# A nanobody against nucleoid-associated protein CL565_05015

The starting design was a nanobody that met its target, the bacterial nucleoid-associated protein CL565_05015, mainly through its CDR3 loop. That loop lay against methionine-rich helices and a stretch of proline- and glycine-rich tail, while framework residues covered the target's N-terminal end.

Target sequence: MNMQGLMKKAQEMQKKMEQLQEELGDVEVTGTSGGGMVTVVMTCKGMTKSLKVAPELVSGDDKEMMEDLVVAAMNDARTKADAKMSEETQKAMQNMGIPPGALGGGLPF

Starting nanobody: QVQLVESGGGSVQAGGSLRLSCAASGYLDGNYAMAWFRQAPGKGDERVAVIDLGDGRTNYADSVKGRFTISQDNAKNTVYLQMNSLKPEDTALYYCASIKKFYGFLIPYNWGQGTQVTVSS

Structure prediction before any mutation:
Amino acid sequence: MNMQGLMKKAQEMQKKMEQLQEELGDVEVTGTSGGGMVTVVMTCKGMTKSLKVAPELVSGDDKEMMEDLVVAAMNDARTKADAKMSEETQKAMQNMGIPPGALGGGLPF
Amino acid sequence: QVQLVESGGGSVQAGGSLRLSCAASGYLDGNYAMAWFRQAPGKGDERVAVIDLGDGRTNYADSVKGRFTISQDNAKNTVYLQMNSLKPEDTALYYCASIKKFYGFLIPYNWGQGTQVTVSS
Repeated sequence: MNMQGLMKKAQEMQKKMEQLQEELGDVEVTGTSGGGMVTVVMTCKGMTKSLKVAPELVSGDDKEMMEDLVVAAMNDARTKADAKMSEETQKAMQNMGIPPGALGGGLPF
Repeated sequence: QVQLVESGGGSVQAGGSLRLSCAASGYLDGNYAMAWFRQAPGKGDERVAVIDLGDGRTNYADSVKGRFTISQDNAKNTVYLQMNSLKPEDTALYYCASIKKFYGFLIPYNWGQGTQVTVSS
């Protein structure tokens, strides 16, 4: 691939990345913990949209358990957001014939 | 927009050494890698070396392993390519690029204009 072809491919990849961030960035995922007693809605860009805690958890006498469940729900939401972005990125790059980069095993291009 | 400027190219006889520099106009964080590419007449571009700016890991093309070393100086926003045991087939325009890491993929972002390396027999 010559320099012009390399730059064109790079620009295509940049545009696809920007498109994915725009199209998926506002897509919401829901993280949960405690069997649904805590739910967190988060965008794929990582913006937290809402937190809901079951009334039983709020009126109870175990503040640390409630806090732990909130952290767990937030982490679950973050995991789902990253998974969605990773999945869609992999599909888009595969359709462009671009293999993933493995820093320990070399950088594809 | 970060600009990349290469320097250190020139003419050298086979077996010689050169050190290339790639200076960035601004800071590139650990979400980036920096790579050296080369373009020889009649050949496609080859990525010869890359360094992850986050953890310092490197990778080399088979054609240059053991002869070329990529390194970074974060205080100067500069990446180097030490080229030893140069061969005529190393003759090329060498240019650096910044590469953004994105969910397991590497996206080239900025390119320098390049510095010419000529290795004579």

Residues are numbered sequentially along each chain, with no antibody numbering scheme. The structures and outcomes here were all computed by a structural model, so they are plausible but untested by experiment.

Within CDR3, the binder's F102 and Y103 leaned on the helices, F105 bridged helix and tail, and G104 and L106 followed the tail. Its I107, P108 and Y109 lined the target's helix from A10 to M17. Each candidate was made from the baseline, the best design up to that point, and compared with it.

## CDR3 along the helices and tail

The first candidate, F105W/L106V, came out behind the starting design in the prediction. Tryptophan kept the phenylalanine's partners on the target: T89, Q90, M93, I98, P99 and P100. The shorter valine stayed with the target's L103 but traded G101 for the target's P108. A larger ring had therefore reached nothing new, though either substitution could have caused the setback.

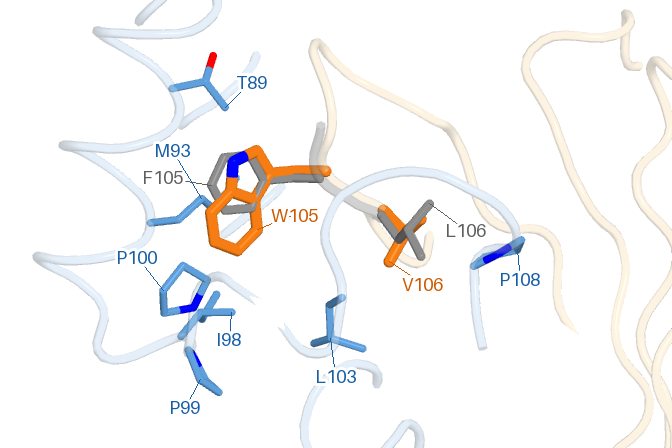
F105W/L106V near target T89, M93, P100 and L103, with old side chains in gray, new ones in orange and target residues in blue. Only one of the repeated predictions is pictured each time, with dashes for its possible hydrogen bonds; some don't hold up in repeat predictions, and the text doesn't count them.

V50I/P108K also finished behind. Binder position 50, in CDR2, had no steady contact with either side chain. The binder's P108 had rested against target A10 and F109 and made a backbone hydrogen bond to Q14, whereas lysine only lay against Q14. A flexible, charged chain probably suited this nonpolar spot less well than a compact ring, although it was not tested alone.

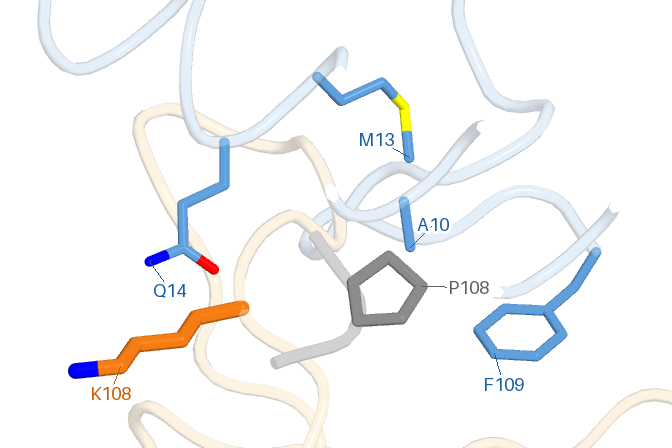
P108K beside target A10, M13, Q14 and F109.

With Y103L/F105W, the prediction fell far behind. The model could not place the nanobody with confidence, so there were no new contacts to read. The pair had replaced both the tyrosine lying on target M85, S86 and T89 and the phenylalanine spanning helix and tail.

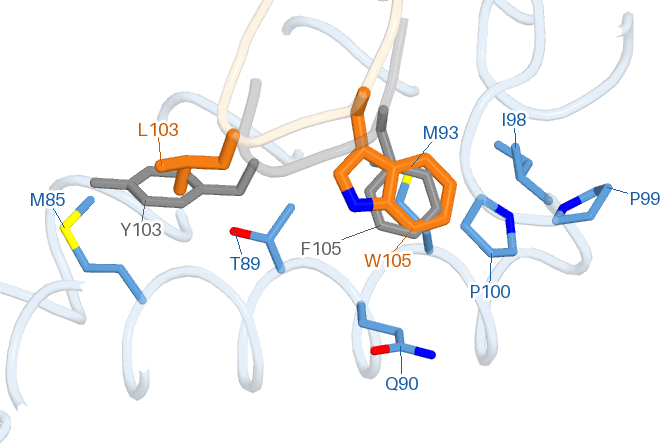
Y103L/F105W with target M85, T89, M93 and P100.

N59M/Y109L came out about level, and the baseline stayed. In CDR2, methionine reached the target's L103 and G104, where asparagine had made no lasting contact. Leucine at binder position 109 kept target Q14 but let go of M17. The gain and loss may have offset each other.

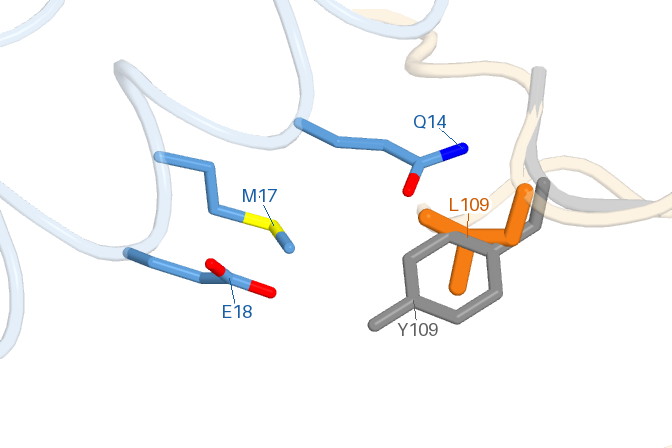
Y109L next to target Q14, M17 and E18.

G104W landed far behind in the prediction. The binder's glycine had shared a backbone hydrogen bond with target G101, and with tryptophan there, no reliable complex emerged. Glycine lets backbones approach closely and bend in ways other residues resist, and either property may have mattered here.

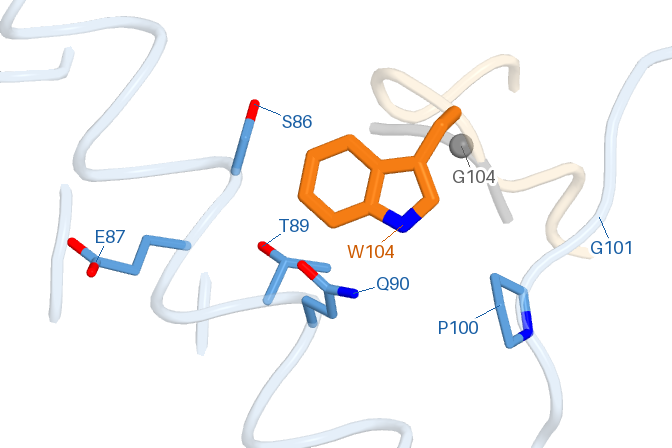
G104W amid target S86, T89, Q90, P100 and G101.

Y109H came out ahead and became the baseline. Histidine lay against target Q14 and M17, just as tyrosine had, so the contacts did not explain the gain. A smaller polar ring may simply have been a better match for a site shared by a glutamine and a methionine.

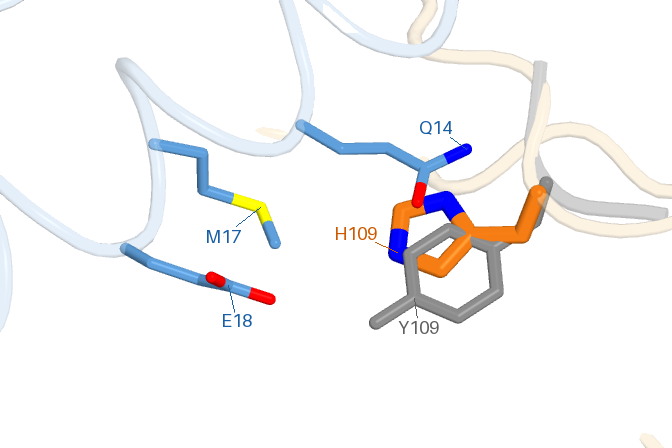
Y109H next to target Q14, M17 and E18.

## The aromatic tip of CDR3 and its neighbors

Y103N, made on the design carrying H109, dropped far behind in the prediction. In that baseline the tyrosine covered target D82, M85, S86 and T89, and asparagine left the model unsure how the proteins fitted together. A small amide probably could not replace a broad ring lying along the helix.

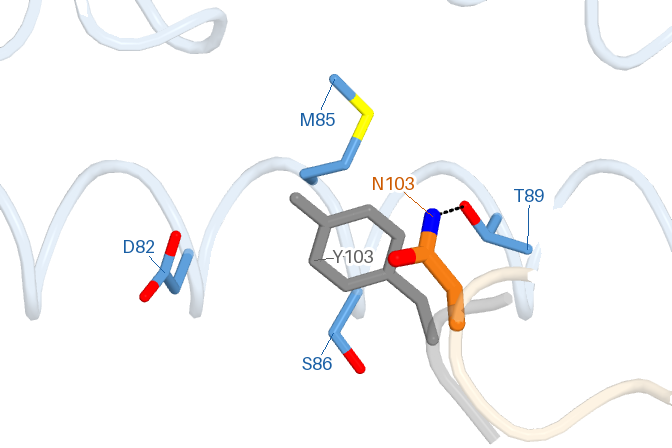
Y103N facing target D82, M85, S86 and T89.

The prediction put L106P behind the baseline. The binder's leucine, which now touched target G101 and F109, gave way to a proline against the target's L103 and L107. Farther off, the binder's D45 lost its hydrogen bond to the backbone of target M3. Proline is short and rigid, and it may have changed how the tail settled against the loop.

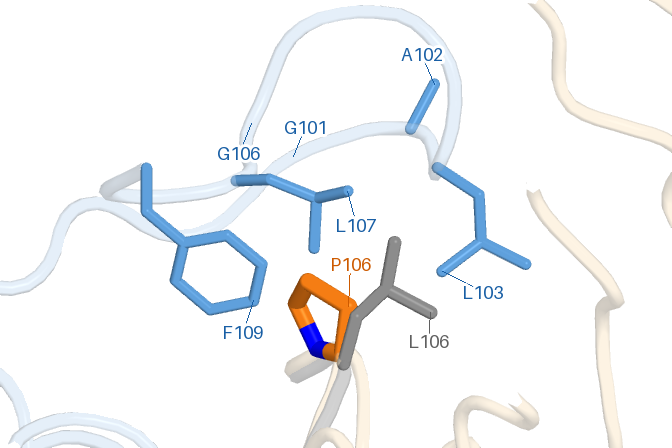
L106P among target G101, L103, L107 and F109.

R57N/F102Y trailed as well. In CDR2, arginine had lain against the target's L103, which asparagine only grazed. Tyrosine at binder position 102 kept target M17 but lost Q21 and T89, and the binder's H109 slipped off M17. Both substitutions gave up contact, so neither could be singled out.

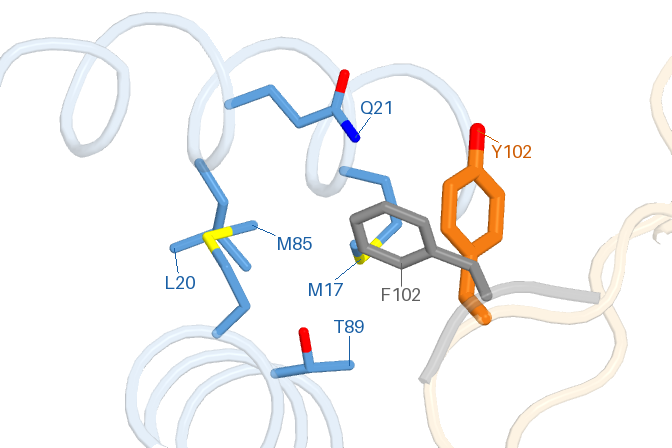
F102Y with target M17, L20, Q21, M85 and T89.

Y103R came out far behind in the prediction. Arginine held on to target M85 but lost the tyrosine's contacts with D82, S86 and T89, and the binder's F37 parted from target L6. Despite its length, the flexible side chain seemed a poor stand-in for an aromatic face.

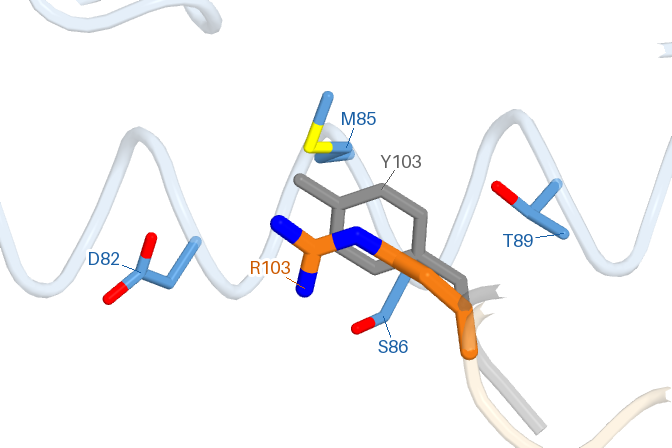
Y103R facing target D82, M85, S86 and T89.

V50I/F105Y moved ahead, and both substitutions joined H109 in the baseline. The binder's V50 had by now come into contact with the target's L103, and isoleucine stayed there. Tyrosine kept the phenylalanine's partners from target T89 to P100, while the binder's P108 lost its backbone hydrogen bond to target Q14. These contacts offered no clear reason for the gain. A little more nonpolar bulk at 50 or a hydroxyl at 105 might have helped, but neither was tried alone.

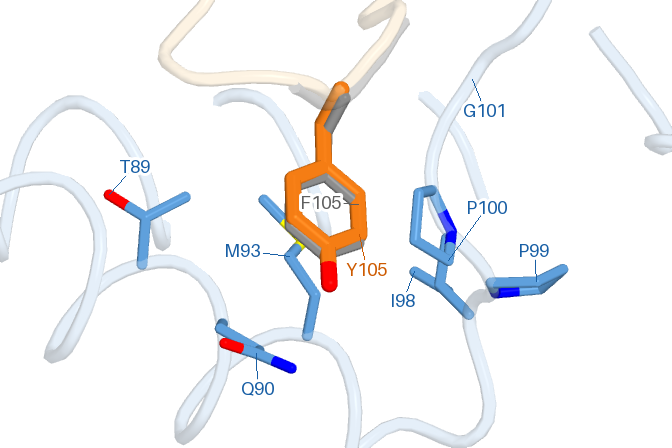
F105Y with target T89, Q90, M93, I98, P99 and P100.

F102I/I107L fell far behind this new baseline. The binder's F102 had touched target M17, Q21 and T89, and its I107 had nestled among M13, Q14, M17 and M93. After the change, the model found no convincing arrangement. Both replacements were hydrophobic, which suggested that shape also mattered at one or both of these sites.

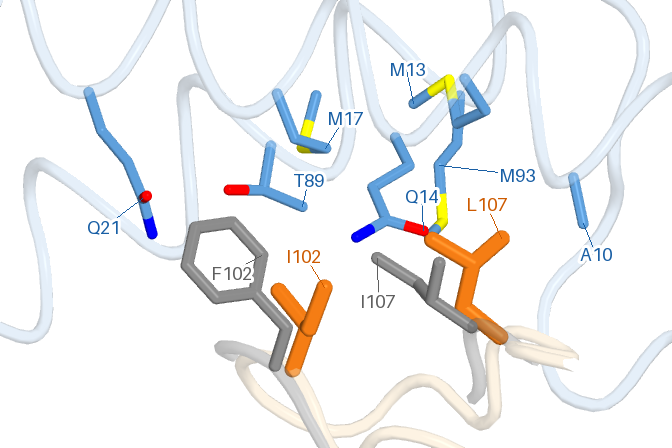
F102I/I107L with target M13, Q14, M17, Q21, T89 and M93.

For R57Y/Y103R, too, the prediction was far behind. Tyrosine at binder position 57 touched the target's L103 and G104. Arginine at 103 formed a salt bridge with target D82 and kept M85 and T89, but lost S86, while the binder's F37 and D45 both left target L6. Given the earlier result for Y103R alone, the arginine was the likelier cause, even with a charged partner.

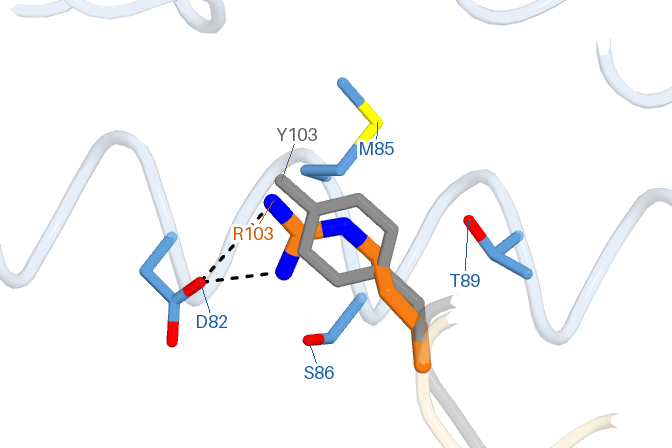
Y103R beside target D82, M85, S86 and T89.

Y103H finished roughly even with the baseline and was not carried forward. Histidine lay along target D82, M85, S86 and T89 and added a hydrogen bond to S86. Set beside the leucine, asparagine and arginine candidates, this suggested that the site favored a flat aromatic ring.

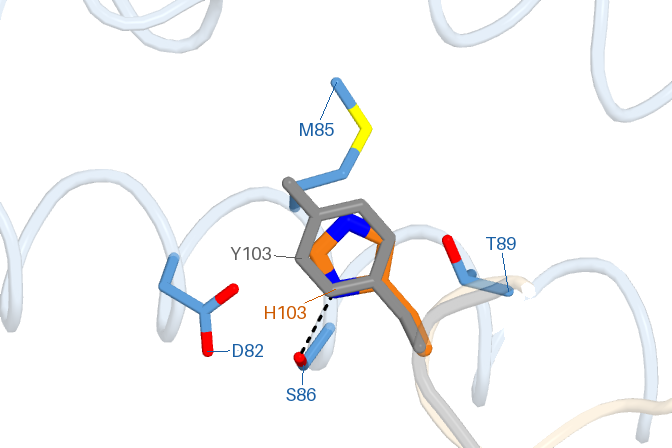
Y103H facing target D82, M85, S86 and T89.

## Where CDR3 met the tail

G104F came out far behind in the prediction. The backbone hydrogen bond to target G101 disappeared, and the new ring only brushed target S86 and G106. The nanobody shifted, and its F37 and R47 lost their hold on the target's F109. As with tryptophan, there appeared to be no room for a bulky side chain in the original arrangement.

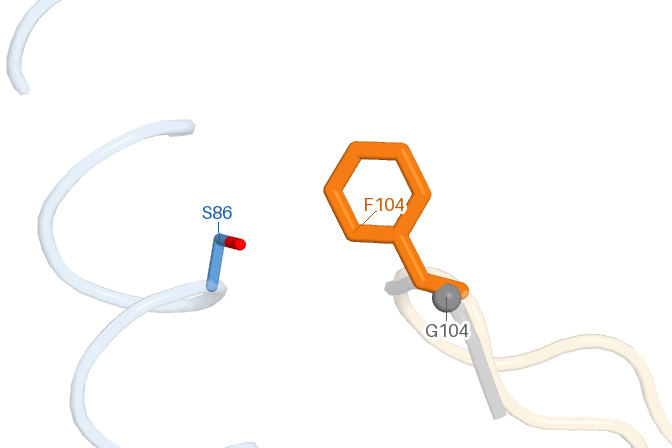
G104F near target S86.

L106T ended up behind the baseline. Where leucine had rested against target G101 and F109, threonine made only glancing contact with these and with the target's M13, L103 and L107. Valine, proline and threonine all have less reach than leucine, so the position probably needed a longer nonpolar side chain.

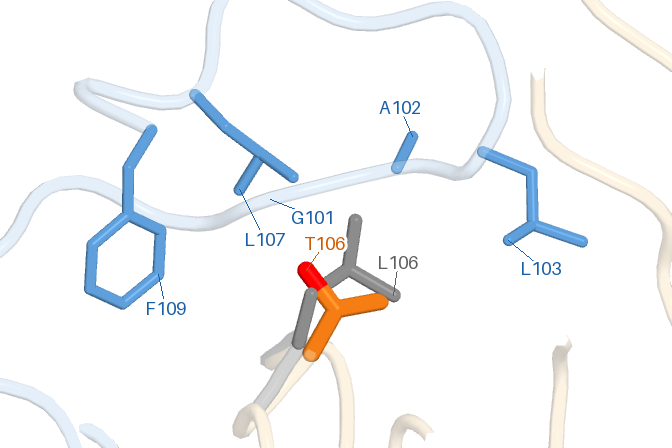
L106T among target G101, A102, L103, L107 and F109.

The prediction placed Y105W far behind. Tryptophan touched the same target residues as tyrosine, but the neighboring binder G104 lost its backbone hydrogen bond to target G101. The binder's R47 also lost its bond to the backbone of target F109, although its P108 regained one to target Q14. The larger ring may have nudged the tail out of place, and every candidate containing it had fared poorly.

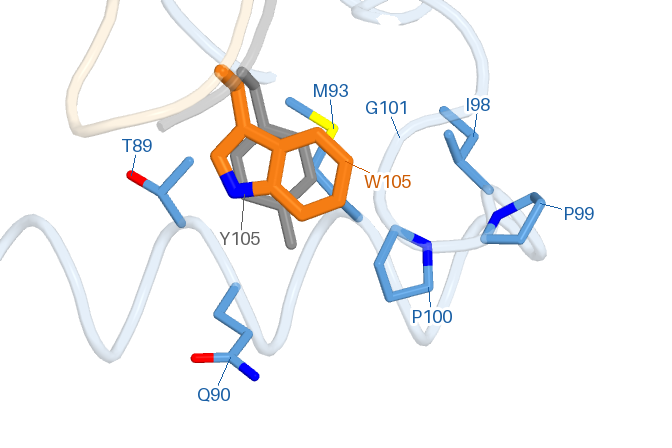
Y105W with target T89, M93, I98, P99, P100 and G101.

## Between the helices

F102Y, on its own, came out far behind in the prediction. As before, tyrosine kept target M17 but lost Q21 and T89, and the binder's H109 also lost M17. The added hydroxyl probably fitted badly between the helices, whether through its bulk or its polarity.

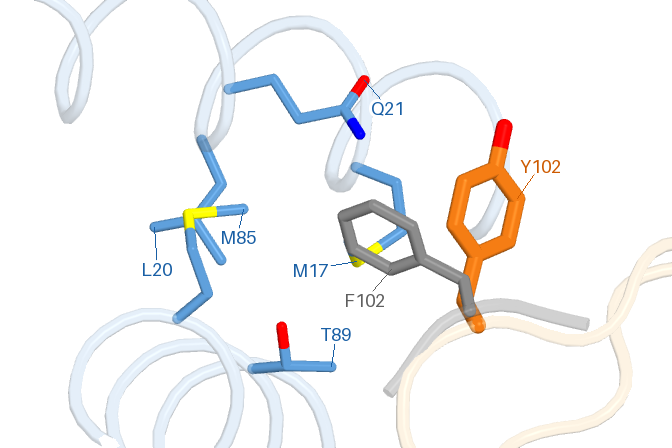
F102Y with target M17, L20, Q21, M85 and T89.

## What this target wants

The best design carried V50I/F105Y/Y109H. It came out far ahead of the starting nanobody in the prediction, with an interface modelled at moderate confidence.

Final nanobody: QVQLVESGGGSVQAGGSLRLSCAASGYLDGNYAMAWFRQAPGKGDERVAIIDLGDGRTNYADSVKGRFTISQDNAKNTVYLQMNSLKPEDTALYYCASIKKFYGYLIPHNWGQGTQVTVSS

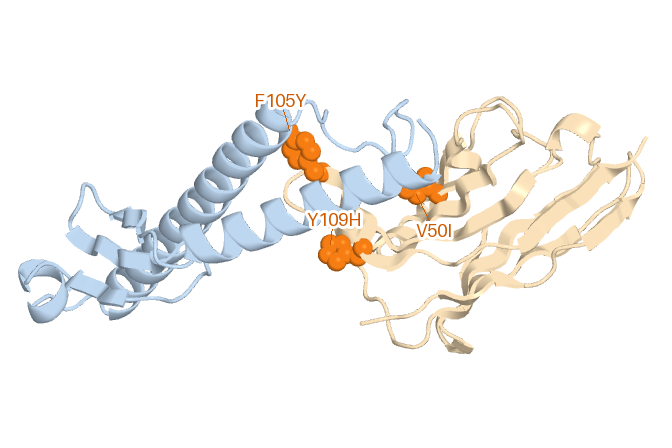
The final complex, with the target in pale blue, the binder in pale orange and the side chains of V50I/F105Y/Y109H as orange spheres.

The predictions favored a CDR3 closely fitted to the target's methionine-rich helices and tail. On the binder, that meant phenylalanine at 102, tyrosine or histidine at 103, and glycine at 104 to pair with the backbone of target G101. It also meant a single aromatic ring at 105, leucine at 106 and histidine at 109. The binder's I107 and P108 seemed worth keeping, though they were changed only alongside other positions.

Around that core, the binder's I50, R57 and N59 touched the target's L103, and R47 bonded to the tail's backbone. Its F37, D45, Y95 and W111, never varied, covered the target's N-terminal end.

The changes to avoid, by these predictions, were tyrosine at binder position 102, a nonaromatic residue at 103 even if it gained a salt bridge, bulk at 104, tryptophan at 105 and shorter side chains at 106. The target's modelled preference was for modest adjustments that left the shape of CDR3 intact.